Q: The target is a bacterial TfoX N-terminal domain-containing protein: MTHSEILADRIRQALAHLFSVKEQKMIGGHSFMVNGKLCVGVYGSGDMLLRCDPKETDELLTRKGARWAEMNGKPMAKGWVLISSEGLTSQKDFDDWIGVALDFNRKRSQ

The starting antibody Fv is: VH: EVQLLESGGGLVQPGGSLRLSCAASGFTFRLHPMSWVRQAPGKGLEWVSTIGRYGYFAYDAESVKGRFTISRDNSKNTLYLQMNSLRAEDTAVYYCAKEQEIRTGGGYTRALGPWGQGTLVTVSS VL: QSALTQPRSVSGSPGQSVTISCTGTRSDIGGYNDLSWYQQHPGKAPKVIIYDVSNRPSGVPDRFSGSKSGNTASLTISGLQAEDEADYYCSADGDKNWLFGGGTKVTVL

In silico complex, binder last:
């Protein structure tokens, strides 16, 4: 399996307990929609894209493996973070980022 | 400054229950994993449980799995440990500890700190 | 039972150096740099003195140093002082847990 396929499987397992999860294609990879909203994405590079609270973005960017999300070499707005494999090594690291995405998805669904 | 204040310790009989609390201040509580670490009298440190920053994921030491439940209320900046089916070997000072990523010249790492001063749990008949 | 092995005690005279070993498996120590050391004085909470094998938090004297070789990490205290008398624990940030060594009592003679 490719690095991105392995990451997608990890995400699928982490979200398996949720009622309303759909996978769909996105530019550069594939996304996991929760409650009809993008929650987590996987790029072909094996990087994980996630939505987060725009107000928390600067703090989250200080974490291991986190950087500004980009599209065509240009930064995306606050509320998007890209996580390299360095930031997803341990189960605790991976779960931590999934928690960030789920927390923001929950806030958006209210 | 970061402060962690544990409470809820005391004397309890084997098979009993206690709930520990840890009041947190001086940092953005919801952005950090939190842990409980215990120390039996005259013994070393033993990790008990860790909860992720938003409470979606938790991890327990095998010695307490099924008996202890870590939780957090991010609206109250408070960490909890529900302890059920207590045994004599659970007698210890229970510390609350913050996890943080520490930036280094070569990357990032995690450490446990700061710690609270602990609360004593004594399980005795 | 601890997965990280430390000596029970070490001692030294003021001004000397002492070294505390912490031995684990490759999965605990050898493959990752997320190893830390904690100092605990009697009746006090632990505090971190070394993180990422060899780095000191602000305020920790440079006479405390850390290193790793293979599956063994070491804490060295040079220029030993009376206030260094305490218990010292190594710890590793595991996949779903935290590991602690059994602790080493440092005695200043």
């Amino acid at each position: 399996m490719t690095h991105s396929e392995i990451l997608a499987d990890r995400i699928r397992q982490a979200l398996a307990h949720l009622f309303s999860v759909k996978e769909q294609k996105m530019i550069g990879g594939h996304s996991f929609m929760v409650n009809g909203k993008l929650c987590v994405g996987v790029y072909g590079s094996g990087d994980m894209l996630l939505r987060c609270d725009p107000k928390e973005t600067d703090e989250l960017l200080t974490r291991k493996g986190a950087r500004w999300a980009e599209m065509n070499g240009k930064p995306m707005a606050k509320g998007w973070v890209l996580i390299s494999s360095e930031g997803l090594t341990s189960q605790k690291d991976f779960d931590d980022w999934i928690g960030v995405a789920l927390d923001f998805n929950r806030k958006r669904s209210q | 400054e970061v402060q962690l204040l544990e409470s809820g310790g005391g004397l309890v009989q084997p098979g009993g229950s206690l709930r520990l609390s840890c009041a947190a201040s001086g940092f953005t509580f919801r952005l950090h994993p939190m842990s409980w670490v215990r120390q039996a009298p005259g013994k070393g440190l033993e990790w008990v449980s860790t909860i992720g920053r938003y409470g979606y994921f938790a991890y327990d030491a095998e010695s307490v799995k099924g008996r202890f439940t870590i939780s957090r209320d991010n609206s109250k900046n408070t960490l909890y440990l529900q302890m059920n089916s207590l045994r004599a070997e659970d007698t210890a000072v229970y510390y609350c500890a913050k996890e943080q990523e520490i930036r280094t010249g070569g990357g990032y790492t995690r450490a446990l700190g700061p710690w609270g001063q602990g609360t004593l749990v004594t399980v005795s008949s | 039972q601890s997965a990280l092995t430390q000596p029970r005690s070490v001692s030294g005279s003021p001004g000397q150096s002492v070294t505390i070993s912490c031995t684990g498996t490759r999965s605990d120590i050898g493959g990752y740099n997320d190893l830390s050391w904690y100092q605990q004085h009697p009746g006090k909470a632990p505090k971190v003195i070394i993180y990422d094998v060899s780095n000191r938090p602000s305020g920790v004297p440079d006479r405390f140093s850390g290193s790793k070789s293979g599956n063994t990490a070491s804490l060295t205290i040079s220029g030993l002082q009376a206030e260094d008398e305490a218990d010292y624990y190594c710890s590793a940030d595991g996949d779903k847990n935290w590991l602690f060594g059994g602790g080493t009592k440092v005695t200043v003679l």

Where do they meet?

A: On a largely helical, acidic surface including E56, E59, D93, D95 and D96, with basic R63 and K92 among them. Target residues have no prefix; H: and L: mark the binder's heavy and light chains, each numbered sequentially. All structures and binding changes here are computed, not measured. Each mutant is compared with the parent, the best design so far.

Q: Do H to Y at position H:32 and Y to F at position H:59 improve predicted binding?

A: No, it falls sharply. H:H32 has no steady contact, while H:Y59 rests against K92 and hydrogen-bonds to D95. Phenylalanine lacks the hydroxyl for that bond, but the mutant has no reliable pose to confirm the cause.

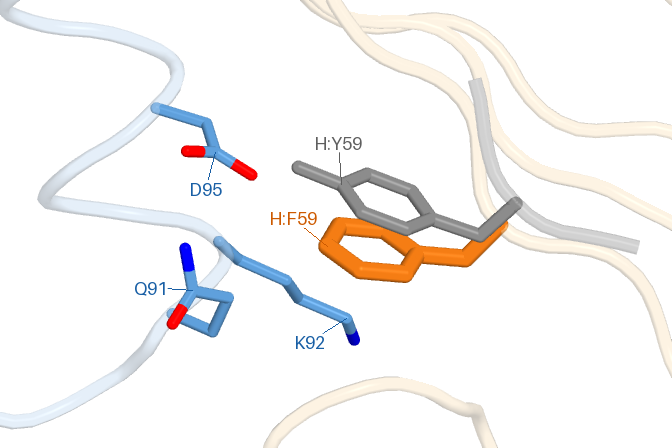
Y to F at position H:59 near Q91, K92 and D95, with old side chains gray, new ones orange and target residues blue. Only one of the repeated predictions is pictured each time, with dashes for its possible hydrogen bonds; the text goes by what most predictions agree on, which may be fewer bonds.

Q: Keep, cut or indifferent: Y to F at both positions H:59 and H:108?

A: Cut; predicted binding is far worse, again without a trustworthy pose. H:Y108 lies against K64 in the parent. Both mutants lose the H:59 hydroxyl, making it the likelier cause, though neither isolates it.

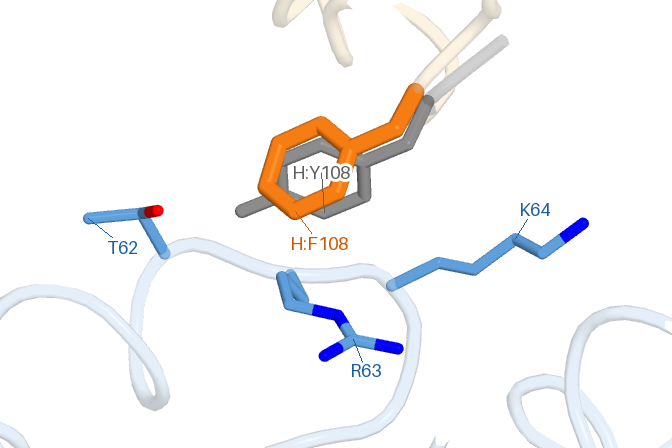
Y to F at position H:108 near T62, R63 and K64.

Q: Is P to F at position H:33 with K to R at position L:96 better, worse or the same?

A: Better, as predicted, so this becomes the parent. Proline has no steady contact, whereas phenylalanine reaches K92 and D96. L:R96 still touches Q91, adding a hydrogen bond there and a salt bridge to D95. Either replacement could be responsible.

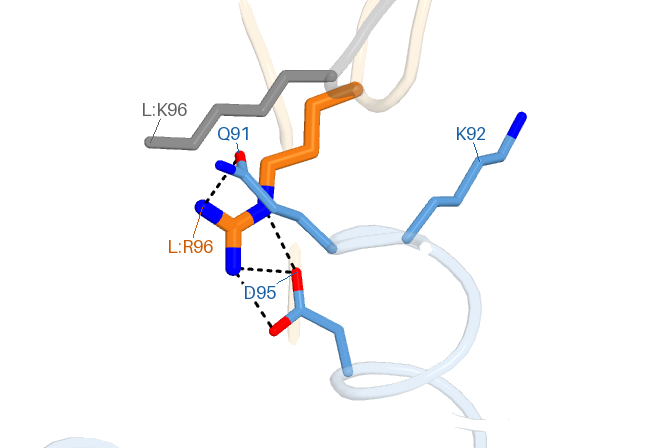
K to R at position L:96 near Q91, K92 and D95.

Q: True or false: R to Y at position H:53 with R to H at position H:103 costs binding.

A: True, the predicted loss is large. In the parent, H:R53 forms a salt bridge with D96 and H:R103 hydrogen-bonds to T62. Removing positive charge may suit this acidic surface poorly, but the mutant's placement is too uncertain to tell.

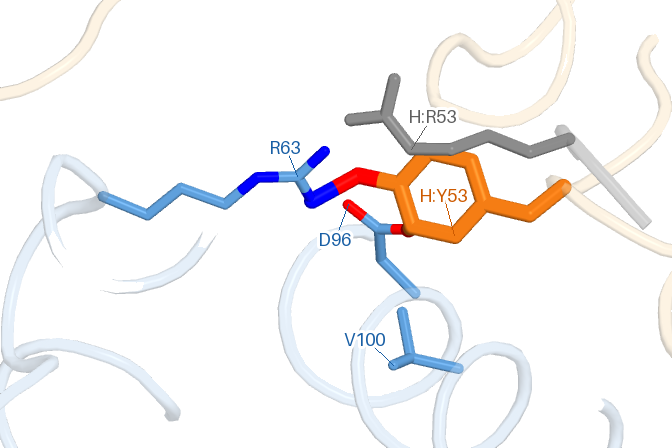
R to Y at position H:53 near R63, D96 and V100.

Q: Do F to N at position H:33 and G to D at position L:30 help?

A: No, modelled binding weakens. The smaller, polar asparagine loses the ring's contacts with K92 and D96, and the salt bridge from H:E99 to K92 disappears. L:30 has no steady contact either way, which points toward H:33.

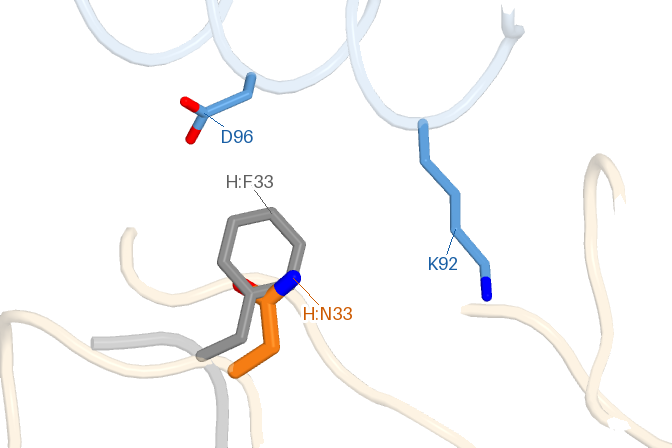
F to N at position H:33 near K92 and D96.

Q: What is the call on D to E at position L:95 with R to Y at position L:96?

A: Cut; predicted binding drops steeply. L:D95 hydrogen-bonds to S90 and the backbone of Q91 and K92, while the longer glutamate merely rests on Q91. Tyrosine loses the arginine's bonds to Q91 and D95 and only grazes K92. Both losses may matter.

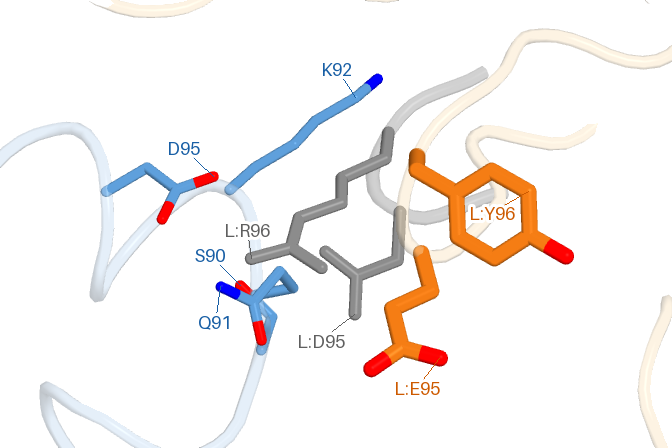
D to E at position L:95 and R to Y at position L:96 near S90, Q91, K92 and D95.

Q: How does Y to H at position H:59 with G to Y at position L:30 compare?

A: It is predicted to be much worse, with no dependable pose. Histidine can hydrogen-bond but may be too short to reach D95 as tyrosine does. New bulk at L:30, previously without steady contact, could also interfere.

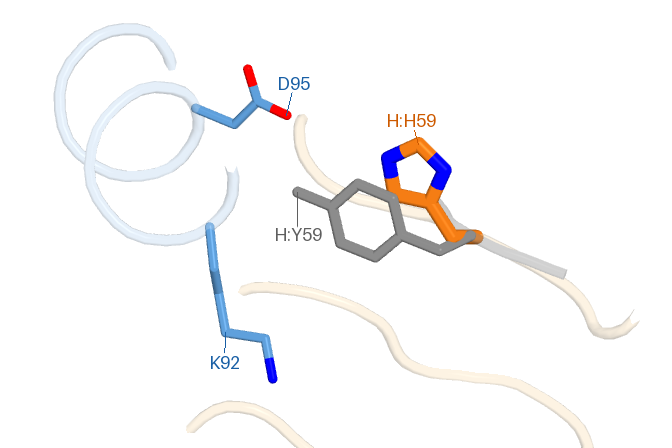
Y to H at position H:59 near K92 and D95.

Q: True or false: G to T at position H:52 with N to D at position L:97 weakens binding.

A: False; predicted binding improves, and both are carried forward. H:52 has no steady contact before or after. L:D97 gains a backbone hydrogen bond to K92, and L:D95 and H:Y59 regain contacts with that lysine. The starting asparagine also makes this backbone bond, so the benefit may come from how the loop settles.

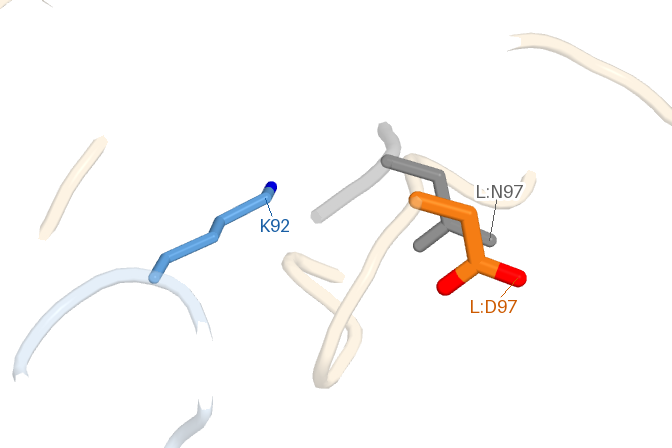
N to D at position L:97 near K92.

Q: Do D to E at position L:93 and R to K at position L:96 strengthen binding?

A: No, the prediction stays about level, so the parent stands. Glutamate preserves the salt bridge to K92. Lysine loses the hydrogen bond to Q91 but still lies against it. Both retain their charge, which may explain the tolerance.

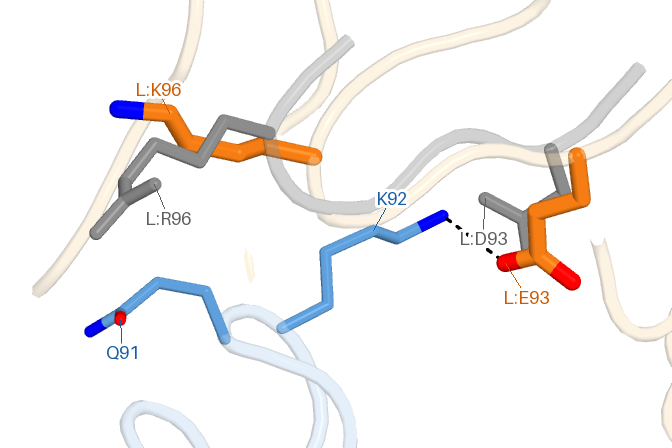
R to K at position L:96 and D to E at position L:93 near Q91 and K92.

Q: Keep or cut Y to F at position H:54 with R to Q at position L:96?

A: Indifferent; predicted binding is flat, and neither is adopted. Phenylalanine covers G99, V100 and D103 as tyrosine does, while glutamine touches Q91 without the hydrogen bond. The H:54 hydroxyl and L:96 charge both look dispensable here.

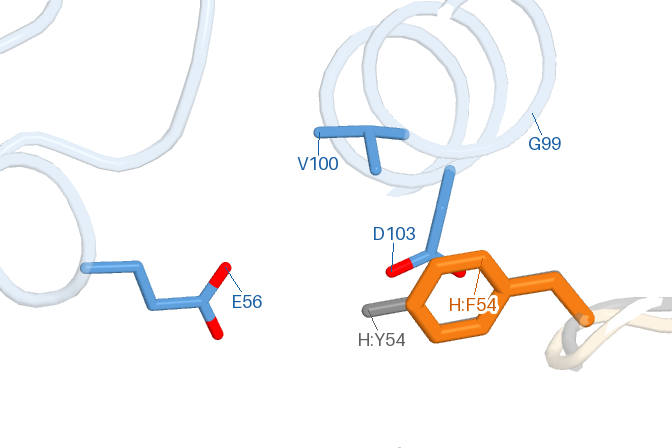
Y to F at position H:54 near E56, G99, V100 and D103.

Q: Better, worse or the same: L to R at position H:31, F to M at position H:33 and Y to W at position H:108?

A: Better in the prediction, making this the new parent. Leucine has no steady contact, but H:R31 forms a salt bridge with E56, touches E59 and hydrogen-bonds through its backbone to R63. Methionine preserves the packing on K92 and D96. Tryptophan trades a hydrogen bond to T62 for broader contact across T62, R63 and K64. H:R53 also gains a salt bridge to E59, and H:T52 now meets D95 and D96. No single replacement can take the credit.

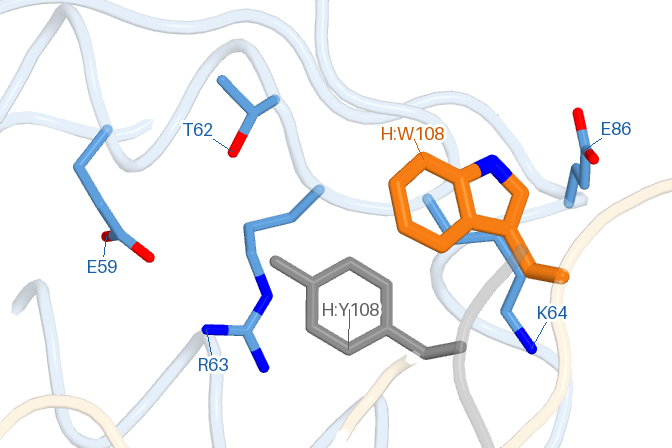
Y to W at position H:108 near E59, T62, R63, K64 and E86.

Q: True or false: binding suffers with R to E at position H:31, T to I at position H:52 and Y to F at position H:54.

A: True, predicted binding declines. H:E31 loses the E56 salt bridge and puts negative charge beside E59. The other two replacements preserve their packing, so the charge reversal is the likeliest cause.

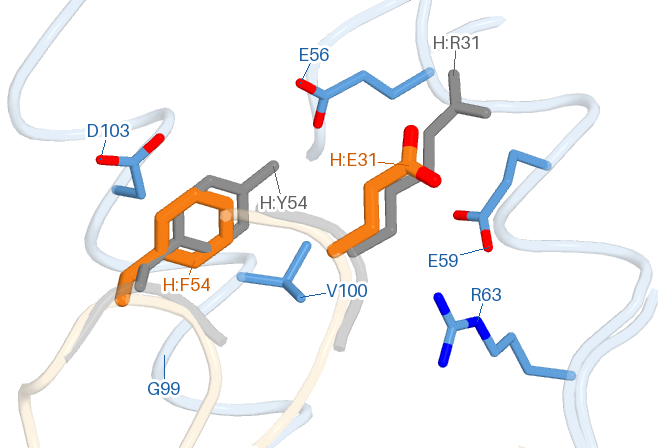
Y to F at position H:54 and R to E at position H:31 near E56, E59, R63, G99, V100 and D103.

Q: Do D to E at position L:93 and D to W at position L:95 improve binding?

A: No, it is predicted to be far weaker. L:E93 still pairs with K92, as in the earlier neutral mutant. Tryptophan shifts to S90, keeping the backbone bond to K92 but losing the aspartate's hold on Q91. L:D97 also loses its bond to K92. This suggests L:95 needs a short side chain that accepts hydrogen bonds.

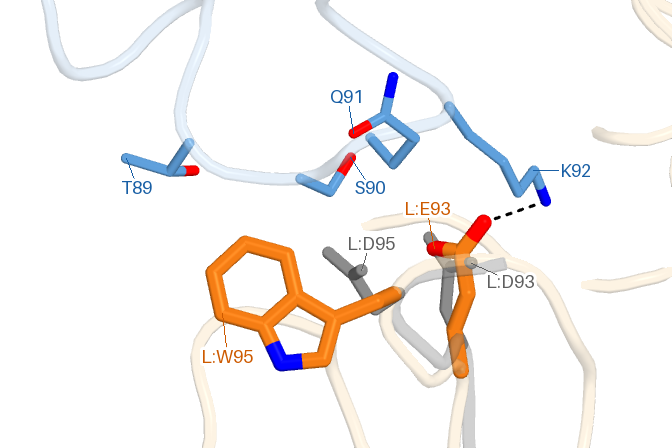
D to W at position L:95 and D to E at position L:93 near T89, S90, Q91 and K92.

Q: Your call on T to K at position H:52 with D to Y at position L:93?

A: Cut; predicted binding worsens greatly, and no convincing pose emerges. H:T52 sits against D95 and D96, where lysine might be too long despite its complementary charge. Tyrosine cannot replace the salt bridge from L:D93 to K92.

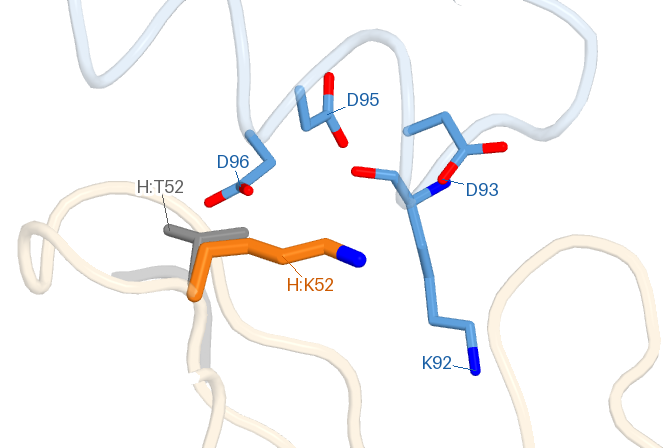
T to K at position H:52, overlaid on the parent's pose, near K92, D93, D95 and D96.

Q: How does R to L at position H:31 with R to K at position L:96 fare?

A: Worse, by prediction. Leucine keeps the contacts with E59 and R63 but loses the E56 salt bridge, and H:R53 loses its bridge to E59. L:K96 still touches Q91 and was tolerated earlier, so the missing H:31 charge probably matters more.

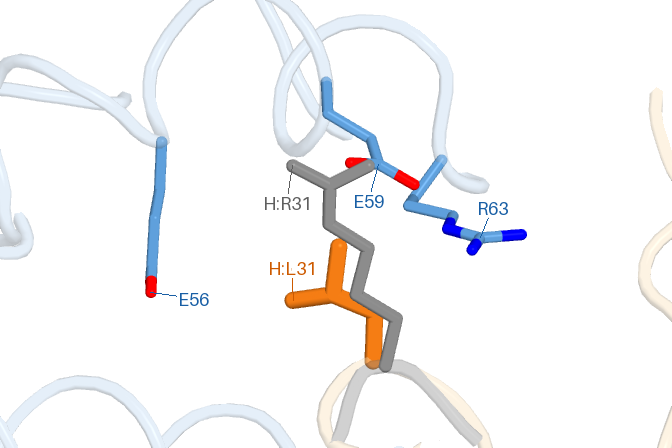
R to L at position H:31 near E56, E59 and R63.

Q: True or false: R to G at position H:31 with D to Y at position L:93 costs binding.

A: True, some predicted binding is lost. Glycine keeps only the backbone bond to R63. L:Y93 gives up the K92 salt bridge, instead lying against K92 and hydrogen-bonding to the target's D93. Since this tyrosine can be accommodated, H:K52 looks more responsible for the earlier large drop.

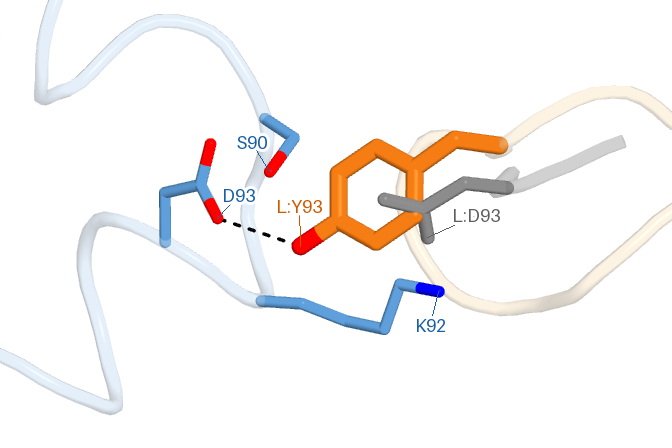
D to Y at position L:93 near S90, K92 and D93.

Q: Which design comes out best?

A: The one carrying H:R31, H:M33, H:T52, H:W108, L:R96 and L:D97. It is predicted to bind far better than the start, with a confidently modelled interface: VH: EVQLLESGGGLVQPGGSLRLSCAASGFTFRRHMMSWVRQAPGKGLEWVSTITRYGYFAYDAESVKGRFTISRDNSKNTLYLQMNSLRAEDTAVYYCAKEQEIRTGGGWTRALGPWGQGTLVTVSS VL: QSALTQPRSVSGSPGQSVTISCTGTRSDIGGYNDLSWYQQHPGKAPKVIIYDVSNRPSGVPDRFSGSKSGNTASLTISGLQAEDEADYYCSADGDRDWLFGGGTKVTVL

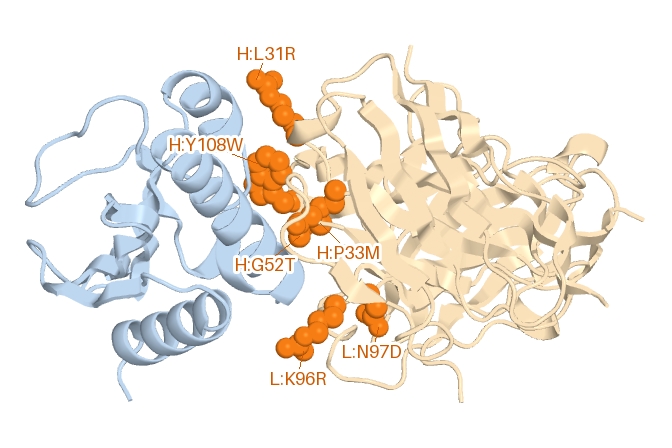
The final complex, with the target pale blue, the binder pale orange and side chains differing from the start as orange spheres.

Q: What does this target want from a binder?

A: The predictions favor arginines facing its acids: H:R30 and H:R31 at E56, H:R53 at E59 and D96, and H:R110 at D93. Around Q91 and K92, they favor an acid at L:93 and specifically aspartate at L:95, with L:D97 adding a backbone bond. Tyrosine suits H:59, where it bonds to D95, and methionine or phenylalanine suits H:33. Aromatic rings at H:54, H:56 and H:57 cover the helix from D95 to D103, while H:W108 spans T62 to K64. L:96 tolerates arginine, lysine or glutamine.

The predictions argue against removing the positive charge at H:31 or H:53, replacing H:Y59, enlarging L:D95, or placing asparagine at H:33 or lysine at H:52. Because replacements come in groups, each of these preferences is an inference.